Scientist: The target is a thioesterase domain-containing protein from a Chloroflexota bacterium.

Target sequence: MVKENIDSKLLDLIAPESIAYWSLLGIEVESAVQDDIKLGLSMRPELGTRLPEIIHGGAIGSLIDAAAGAMTSTLRQEDDETWVGQATIDMNITFLGPAKGHIIAKPTLLRQSRAFSFVQVDVSNEDNKLVAVGRVTYSIIRAR

Starting nanobody, numbered sequentially along the chain: EVQLVESGGGLVQAGGSLRLSCVASGIILGLHTMAWYRQPPGNERDWVATIGRRHINYADSVKGRFTVSRDNAKNTLYLQMNSLEPEDTATYYCWDARNQIWGQGTLVTVSS

The predicted pose of the binder on its target:
Amino acid sequence: MVKENIDSKLLDLIAPESIAYWSLLGIEVESAVQDDIKLGLSMRPELGTRLPEIIHGGAIGSLIDAAAGAMTSTLRQEDDETWVGQATIDMNITFLGPAKGHIIAKPTLLRQSRAFSFVQVDVSNEDNKLVAVGRVTYSIIRAR
Amino acid sequence: EVQLVESGGGLVQAGGSLRLSCVASGIILGLHTMAWYRQPPGNERDWVATIGRRHINYADSVKGRFTVSRDNAKNTLYLQMNSLEPEDTATYYCWDARNQIWGQGTLVTVSS
Repeated sequence: MVKENIDSKLLDLIAPESIAYWSLLGIEVESAVQDDIKLGLSMRPELGTRLPEIIHGGAIGSLIDAAAGAMTSTLRQEDDETWVGQATIDMNITFLGPAKGHIIAKPTLLRQSRAFSFVQVDVSNEDNKLVAVGRVTYSIIRAR
Repeated sequence: EVQLVESGGGLVQAGGSLRLSCVASGIILGLHTMAWYRQPPGNERDWVATIGRRHINYADSVKGRFTVSRDNAKNTLYLQMNSLEPEDTATYYCWDARNQIWGQGTLVTVSS
């Protein structure tokens, strides 16, 4: 039997059930294991452009932010009592092609400092072809 | 090793129904986002439906006619296809989003 790796500690850090906006968009956690975080989003009419089969760039942007936030959340060490929150600072998105059906966002940590997390997010279709790339900076909010 | 095996395809008259099955091994299917895609003859593969842990979504072209479901005890994904039209003629594929793995496909032919 193949290991069914969703790491429960990572999933708790991502906290998908507590994020109402993800439920509104239909964002799913596809994978949450060490070095393999994936979020997914399926097309539906509410996410469409004027071309109804194509996922709106705003929805793709929301998926990118969600994926970068999920990656950032997993960086918190259990004993780090100073880490109280996180917030998006900046997103840069390049749309490379139309997105249809089901898309997958995979965040990669570029660098972490005490105050920031720098994440690249690759968004691909079912054939692993890139449809968008994002660079996202998160602030790590700390208590004094 | 993850494997997905589709079955249930065949020849059906327009207006008819078919149920496709996708049996999974090497995964617990109920824990994965799974999807159905189809490839009409000579065309690109098109998305049909997705079933995740929390959400089910359908392409506009099949909404109301097709239903995706699963039986976790049998580790099987289903696609119930009703009111079939000749435009539904395609090879239908099961897809696992987590591993990004395809089955071999099952052919559905809808005659007019």

Colleague: Every structure and effect on binding here comes from computational prediction, not measurement.

Scientist: What happens with G26Y and T33A, both in the binder's CDR1?

Colleague: That mutant is expected to be a much weaker binder. In the starting design, binder G26 grazes target V2 and E4, while T33 hydrogen-bonds to target E30. With the replacements, no reliable complex emerges. Tyrosine adds bulk and alanine removes a hydrogen-bonding hydroxyl, and either could be responsible.

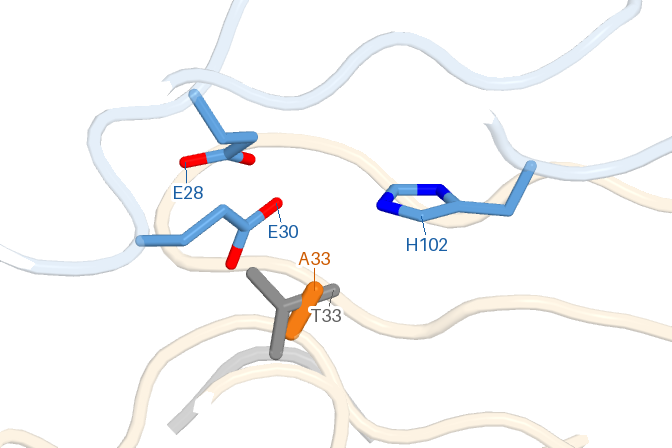
T33A overlaid on the parent pose near target E28, E30 and H102, with the old side chain gray, the new one orange and target residues blue. Throughout, dashed lines are the polar contacts of just the one model drawn; the discussion ignores those that don't recur across predictions.

Scientist: And G26A with T33S?

Colleague: Computed binding goes up, and this becomes the parent sequence. A26 only brushes target V2. S33 keeps a hydrogen bond to target E30 and adds one through its backbone, while binder W95 gains one to the backbone of target E126. Serine may suit this site because it retains the hydroxyl in less space, though the credit can't be divided between the replacements.

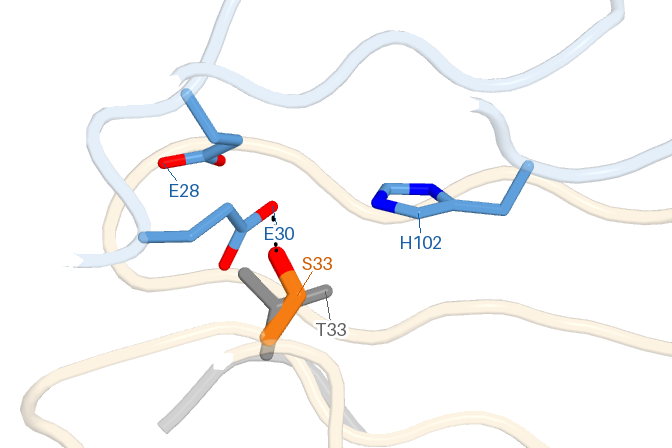
T33S with target E28, E30 and H102.

Scientist: What about A97F in CDR3?

Colleague: It brings a large predicted loss. Binder A97 rests against target E30, whereas the phenylalanine mutant has no dependable placement. A spot that accommodates a methyl group probably lacks room for a ring.

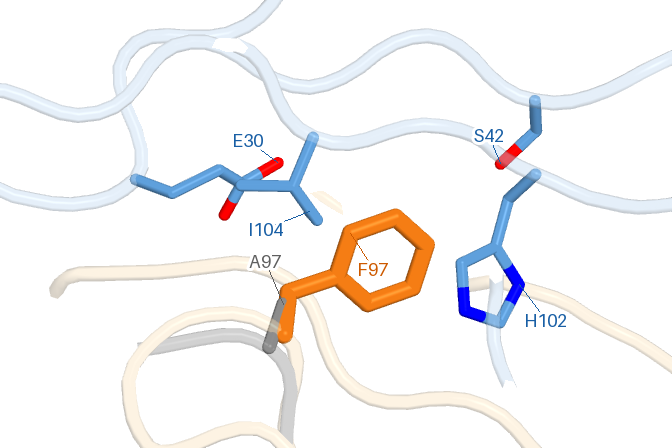
A97F with target E30, S42, H102 and I104.

Scientist: How do W95H and Q100T do, also in CDR3?

Colleague: The mutant underperforms badly in silico. Binder W95 lies against target H102, I104 and E126, and Q100 hydrogen-bonds to target K38 and N128. Both replacements are smaller and may fail to span those surfaces, but the resulting complex is too uncertain to show which matters.

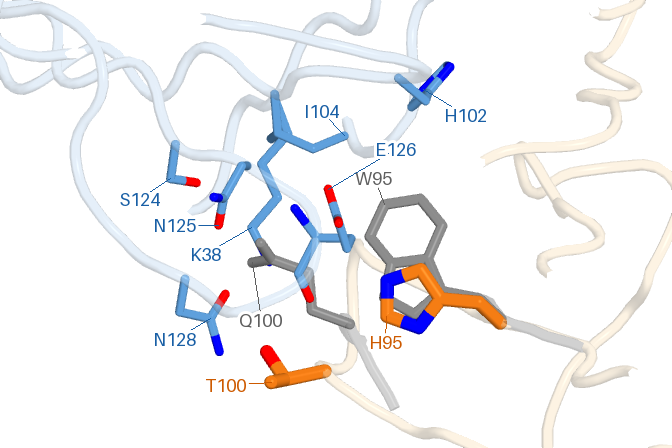
Q100T and W95H overlaid on the parent pose near target K38, H102, I104, E126 and N128.

Scientist: Suppose R53Q in CDR2 comes with R98P and Q100M in CDR3?

Colleague: That is a predicted gain, and all three enter the parent sequence. Binder position 53 hydrogen-bonds to target E28 through its backbone with either side chain. R98 has hydrogen bonds to target N5 and S31 and a salt bridge to D36. Proline gives those up, sits against target E30 and preserves the backbone bond to K38. M100 trades glutamine's hydrogen bonds for packing against target I104 and N128. A stiffer loop and more nonpolar contact might outweigh the lost polar bonds, but no replacement is isolated.

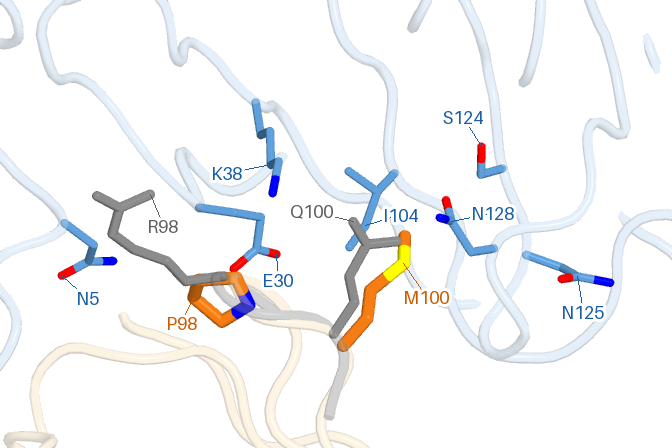
R98P and Q100M with target N5, E30, K38, I104 and N128.

Scientist: What does R54K do in CDR2?

Colleague: Computed binding is essentially unchanged, so the parent sequence keeps arginine. Either residue hydrogen-bonds to target E28 through its backbone, and both are long and positively charged, which may explain the tolerance.

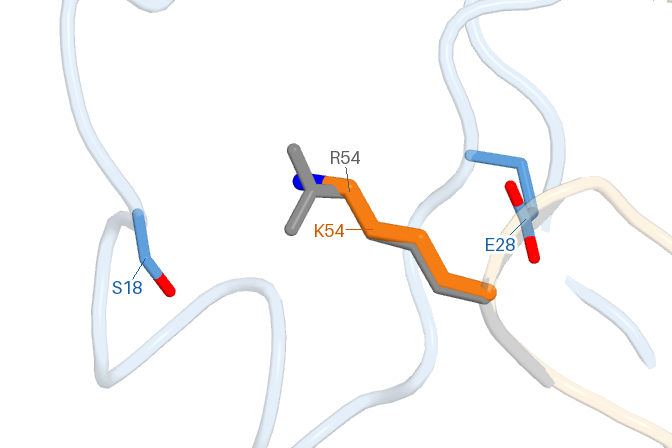
R54K with target S18 and E28.

Scientist: And R54K together with A97E?

Colleague: Here computed binding falls steeply, leaving no credible bound arrangement. Since R54K alone is neutral, suspicion falls on A97E. Binder A97 lies just within reach of target E30, H102 and I104. Glutamate would add bulk there, as phenylalanine does, and put a negative charge beside E30.

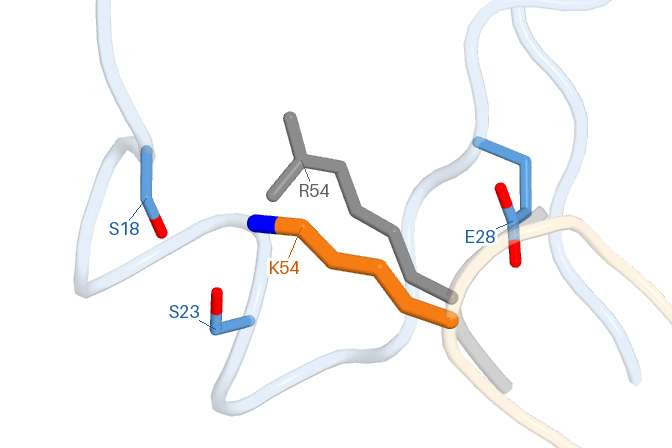
R54K overlaid on the parent pose near target S18, S23 and E28.

Scientist: How does M100F in CDR3 fare?

Colleague: It is expected to be a stronger binder and becomes the parent sequence. Methionine contacts target I104 and N128, and phenylalanine keeps those while also reaching K38 and E126. Binder W47 picks up contact with target S42 too. The flat ring likely covers more of isoleucine and the carbon stretches of its polar neighbours.

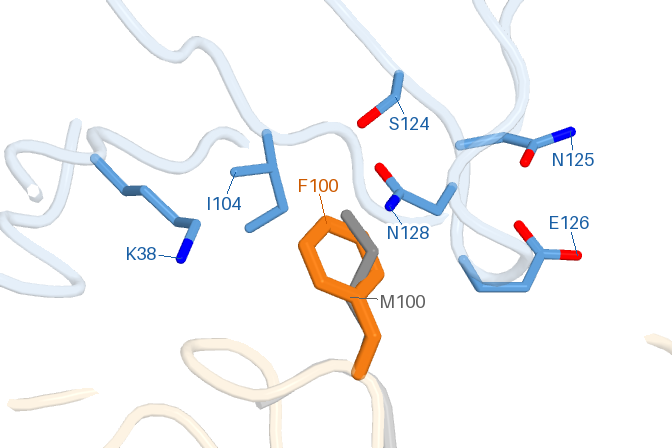
M100F with target K38, I104, E126 and N128.

Scientist: What about T50V and H55L in CDR2?

Colleague: A large loss is predicted. Binder T50 touches target H102. H55 nestles against target S23, G26 and E28 and hydrogen-bonds to E28 through its backbone. The mutant can't be placed with any certainty. Both replacements remove polar groups, and leucine also loses the flat ring, but their effects aren't separable.

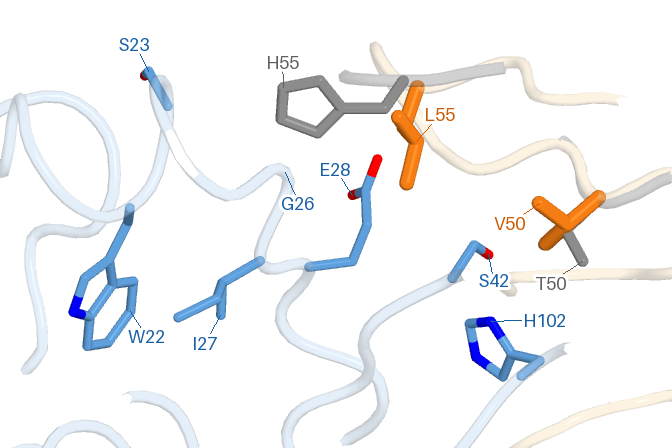
H55L and T50V overlaid on the parent pose near target S23, G26, E28, S42 and H102.

Scientist: Take S33T, T50I and F100Y, one in each CDR.

Colleague: That combination is expected to be a far weaker binder, with no settled pose. T33 could still hydrogen-bond to target E30, as in the starting design. Isoleucine, however, is bulkier than the threonine beside target H102, and tyrosine adds a hydroxyl to the ring lying against target K38 and I104. This mutant alone can't assign the blame.

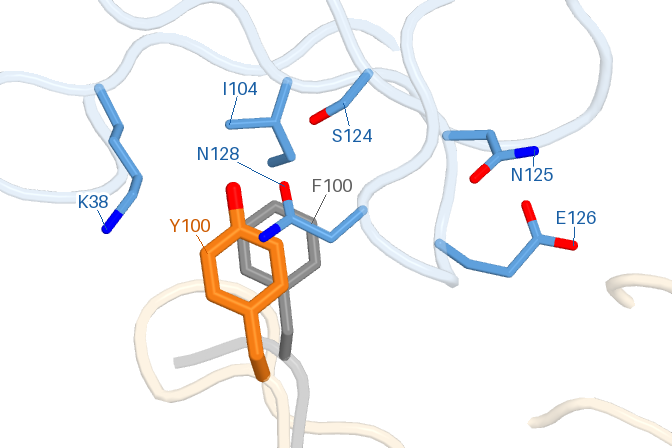
F100Y overlaid on the parent pose near target K38, I104, E126 and N128.

Scientist: And A26I in CDR1, N57F in CDR2 and P98E in CDR3?

Colleague: Computed binding drops sharply. In the parent sequence, A26 shares a backbone hydrogen bond with target K3, N57 touches target S42, and P98 sits against target N5 and E30. The mutant yields no trustworthy complex. Larger side chains at 26 and 57 could crowd the interface, while E98 would loosen the loop and bring like charges together at E30.

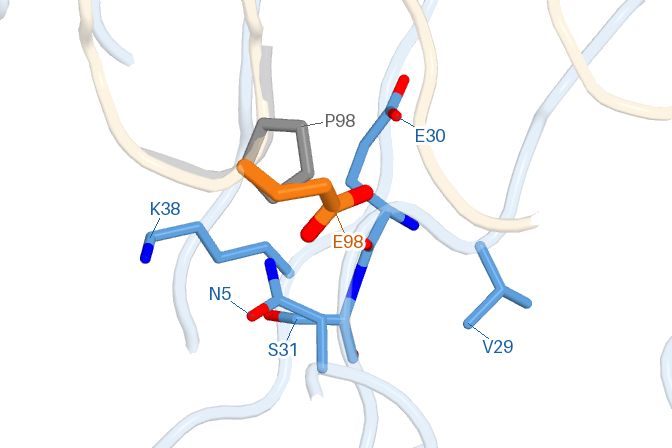
P98E overlaid on the parent pose near target N5, E30, S31 and K38.

Scientist: What comes of S33G with P98I?

Colleague: It underperforms by a wide margin in silico, and its position on the target is unresolved. Binder S33 and P98 both meet target E30. Glycine removes the hydroxyl, and isoleucine puts a branched side chain in place of proline's rigid ring, so either could disturb that region.

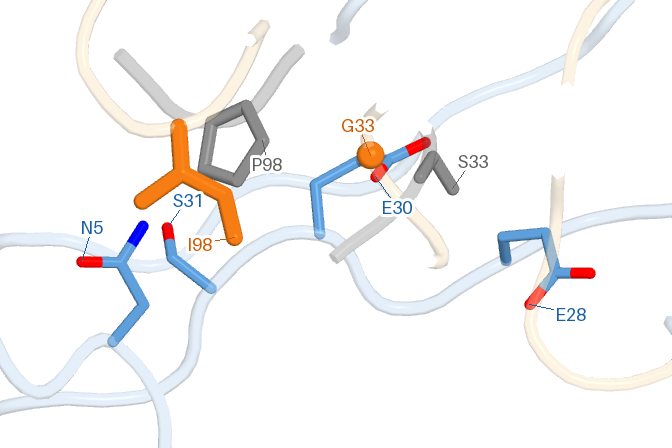
P98I and S33G overlaid on the parent pose near target N5, E28, E30 and S31.

Scientist: And S33L by itself?

Colleague: The predicted loss is large, with no convincing complex. Leucine cannot make serine's side-chain hydrogen bond to target E30 and brings nonpolar bulk toward a carboxylate. Taken with the alanine and glycine mutants, this suggests that binder position 33 needs a small residue bearing a hydroxyl.

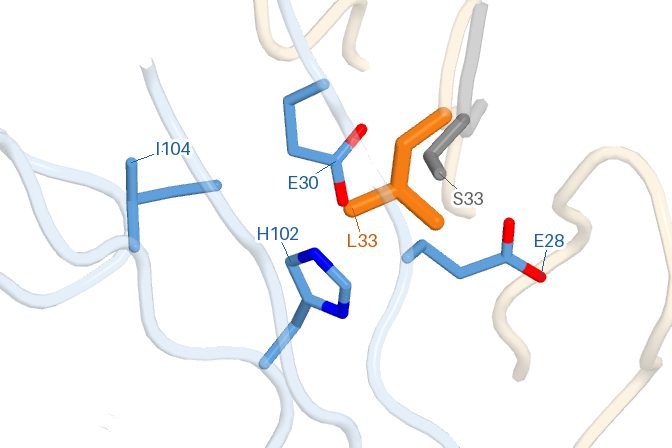
S33L overlaid on the parent pose near target E28, E30, H102 and I104.

Scientist: What does A26V do in CDR1?

Colleague: Computed binding goes down. Valine touches target M1 and V2, but alanine's backbone bond to target K3 disappears, and binder N99 loses its hold on K3 too. The branched side chain may displace the target's N-terminus, which fits the poorer results of mutants carrying tyrosine or isoleucine here.

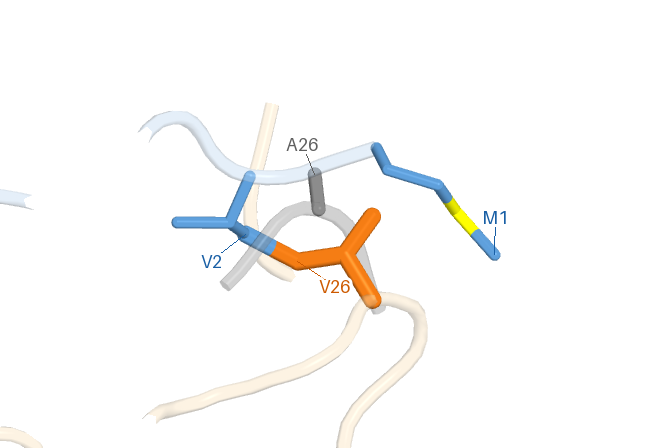
A26V with target M1 and V2.

Scientist: How about its neighbour, I27L?

Colleague: That mutant is expected to be a much weaker binder and has no reliable pose. Binder I27 only skims target V2 and K3, so its contacts don't explain an effect this large.

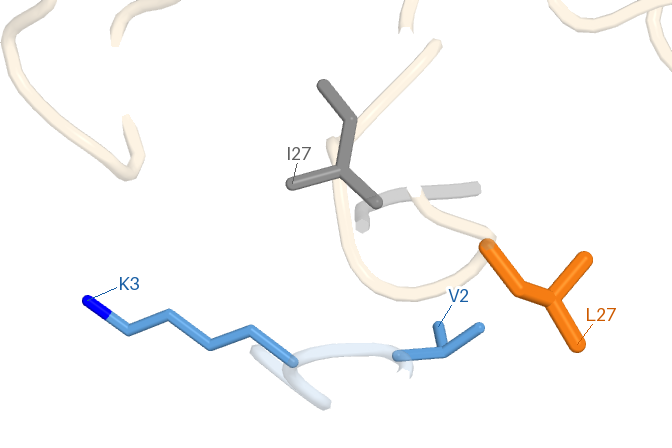
I27L overlaid on the parent pose near target V2 and K3.

Scientist: What happens with F100Y alone?

Colleague: It gives a large predicted loss. Tyrosine still lies against target I104 and N128 but no longer reaches K38 or E126. Elsewhere, binder A26 loses its bond to target K3, I28 leaves target V2, and W47 leaves target S42. The added hydroxyl may be hard to accommodate, shifting the ring and the wider interface. That could also account for the earlier mutant containing F100Y.

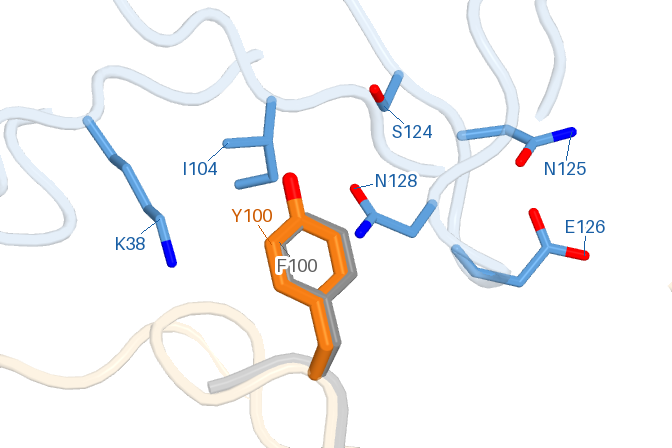
F100Y with target K38, I104, E126 and N128.

Scientist: And I27L paired with N99S in CDR3?

Colleague: It underperforms the parent sequence in silico, though less severely than I27L alone. L27 just brushes target V2. Binder N99 hydrogen-bonds to target K3, whereas the shorter serine makes no consistent contact, and F100 loses touch with target K38. Those losses fit the decline but don't explain why the pair does better than I27L alone.

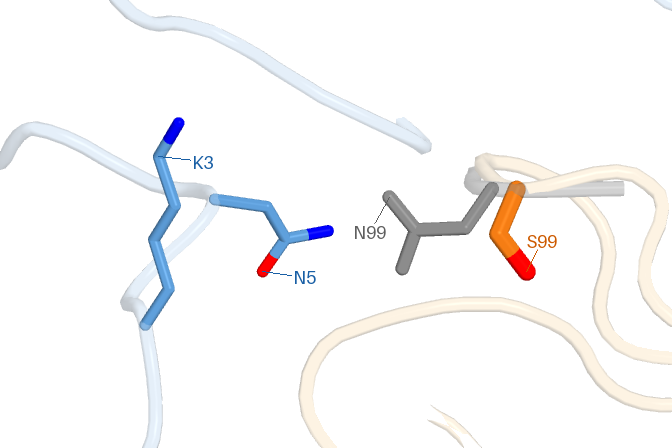
N99S with target K3 and N5.

Scientist: Which design comes out best overall?

Colleague: The one carrying G26A, T33S, R53Q, R98P and, by way of methionine, Q100F. It has a confidently modelled interface and is expected to be a much stronger binder than the starting design.

Its sequence: EVQLVESGGGLVQAGGSLRLSCVASAIILGLHSMAWYRQPPGNERDWVATIGQRHINYADSVKGRFTVSRDNAKNTLYLQMNSLEPEDTATYYCWDAPNFIWGQGTLVTVSS

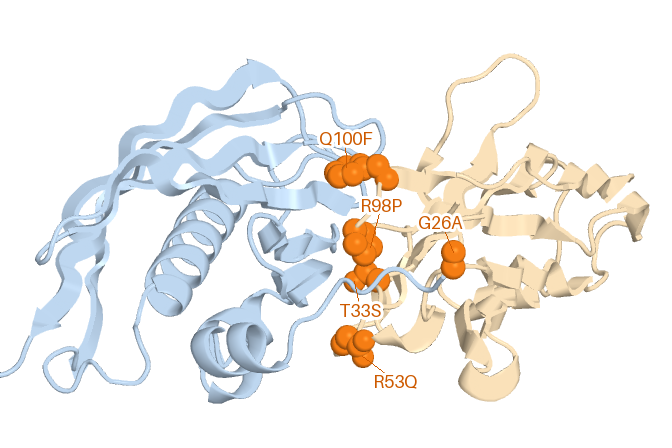
The final complex, with the target pale blue, the binder pale orange and side chains that differ from the start as orange spheres.

Scientist: So what does this target want from a binder?

Colleague: The predictions favor aromatic coverage around target I104, from binder W95 and F100, with F100 the best-supported single gain. Around target E30, they favor a small hydroxyl-bearing residue at binder position 33 and alanine at 97. Proline at 98 fits as well, although it only appears as part of a combination.

CDR2 holds target E28 through backbone bonds from positions 53 to 55, and position 54 accepts arginine or lysine. The favored design keeps T50, H55 and N57, while framework W47 covers target S42, M43 and G101, and Y37 and W102 meet target E126. At the target's N-terminus, a small residue at binder position 26 and asparagine at 99 engage K3, and isoleucine is preferred at 27.

The predictions argue against bulk at binder positions 26, 33 and 97, added negative charge near target E30, and a hydroxyl on the ring at binder position 100.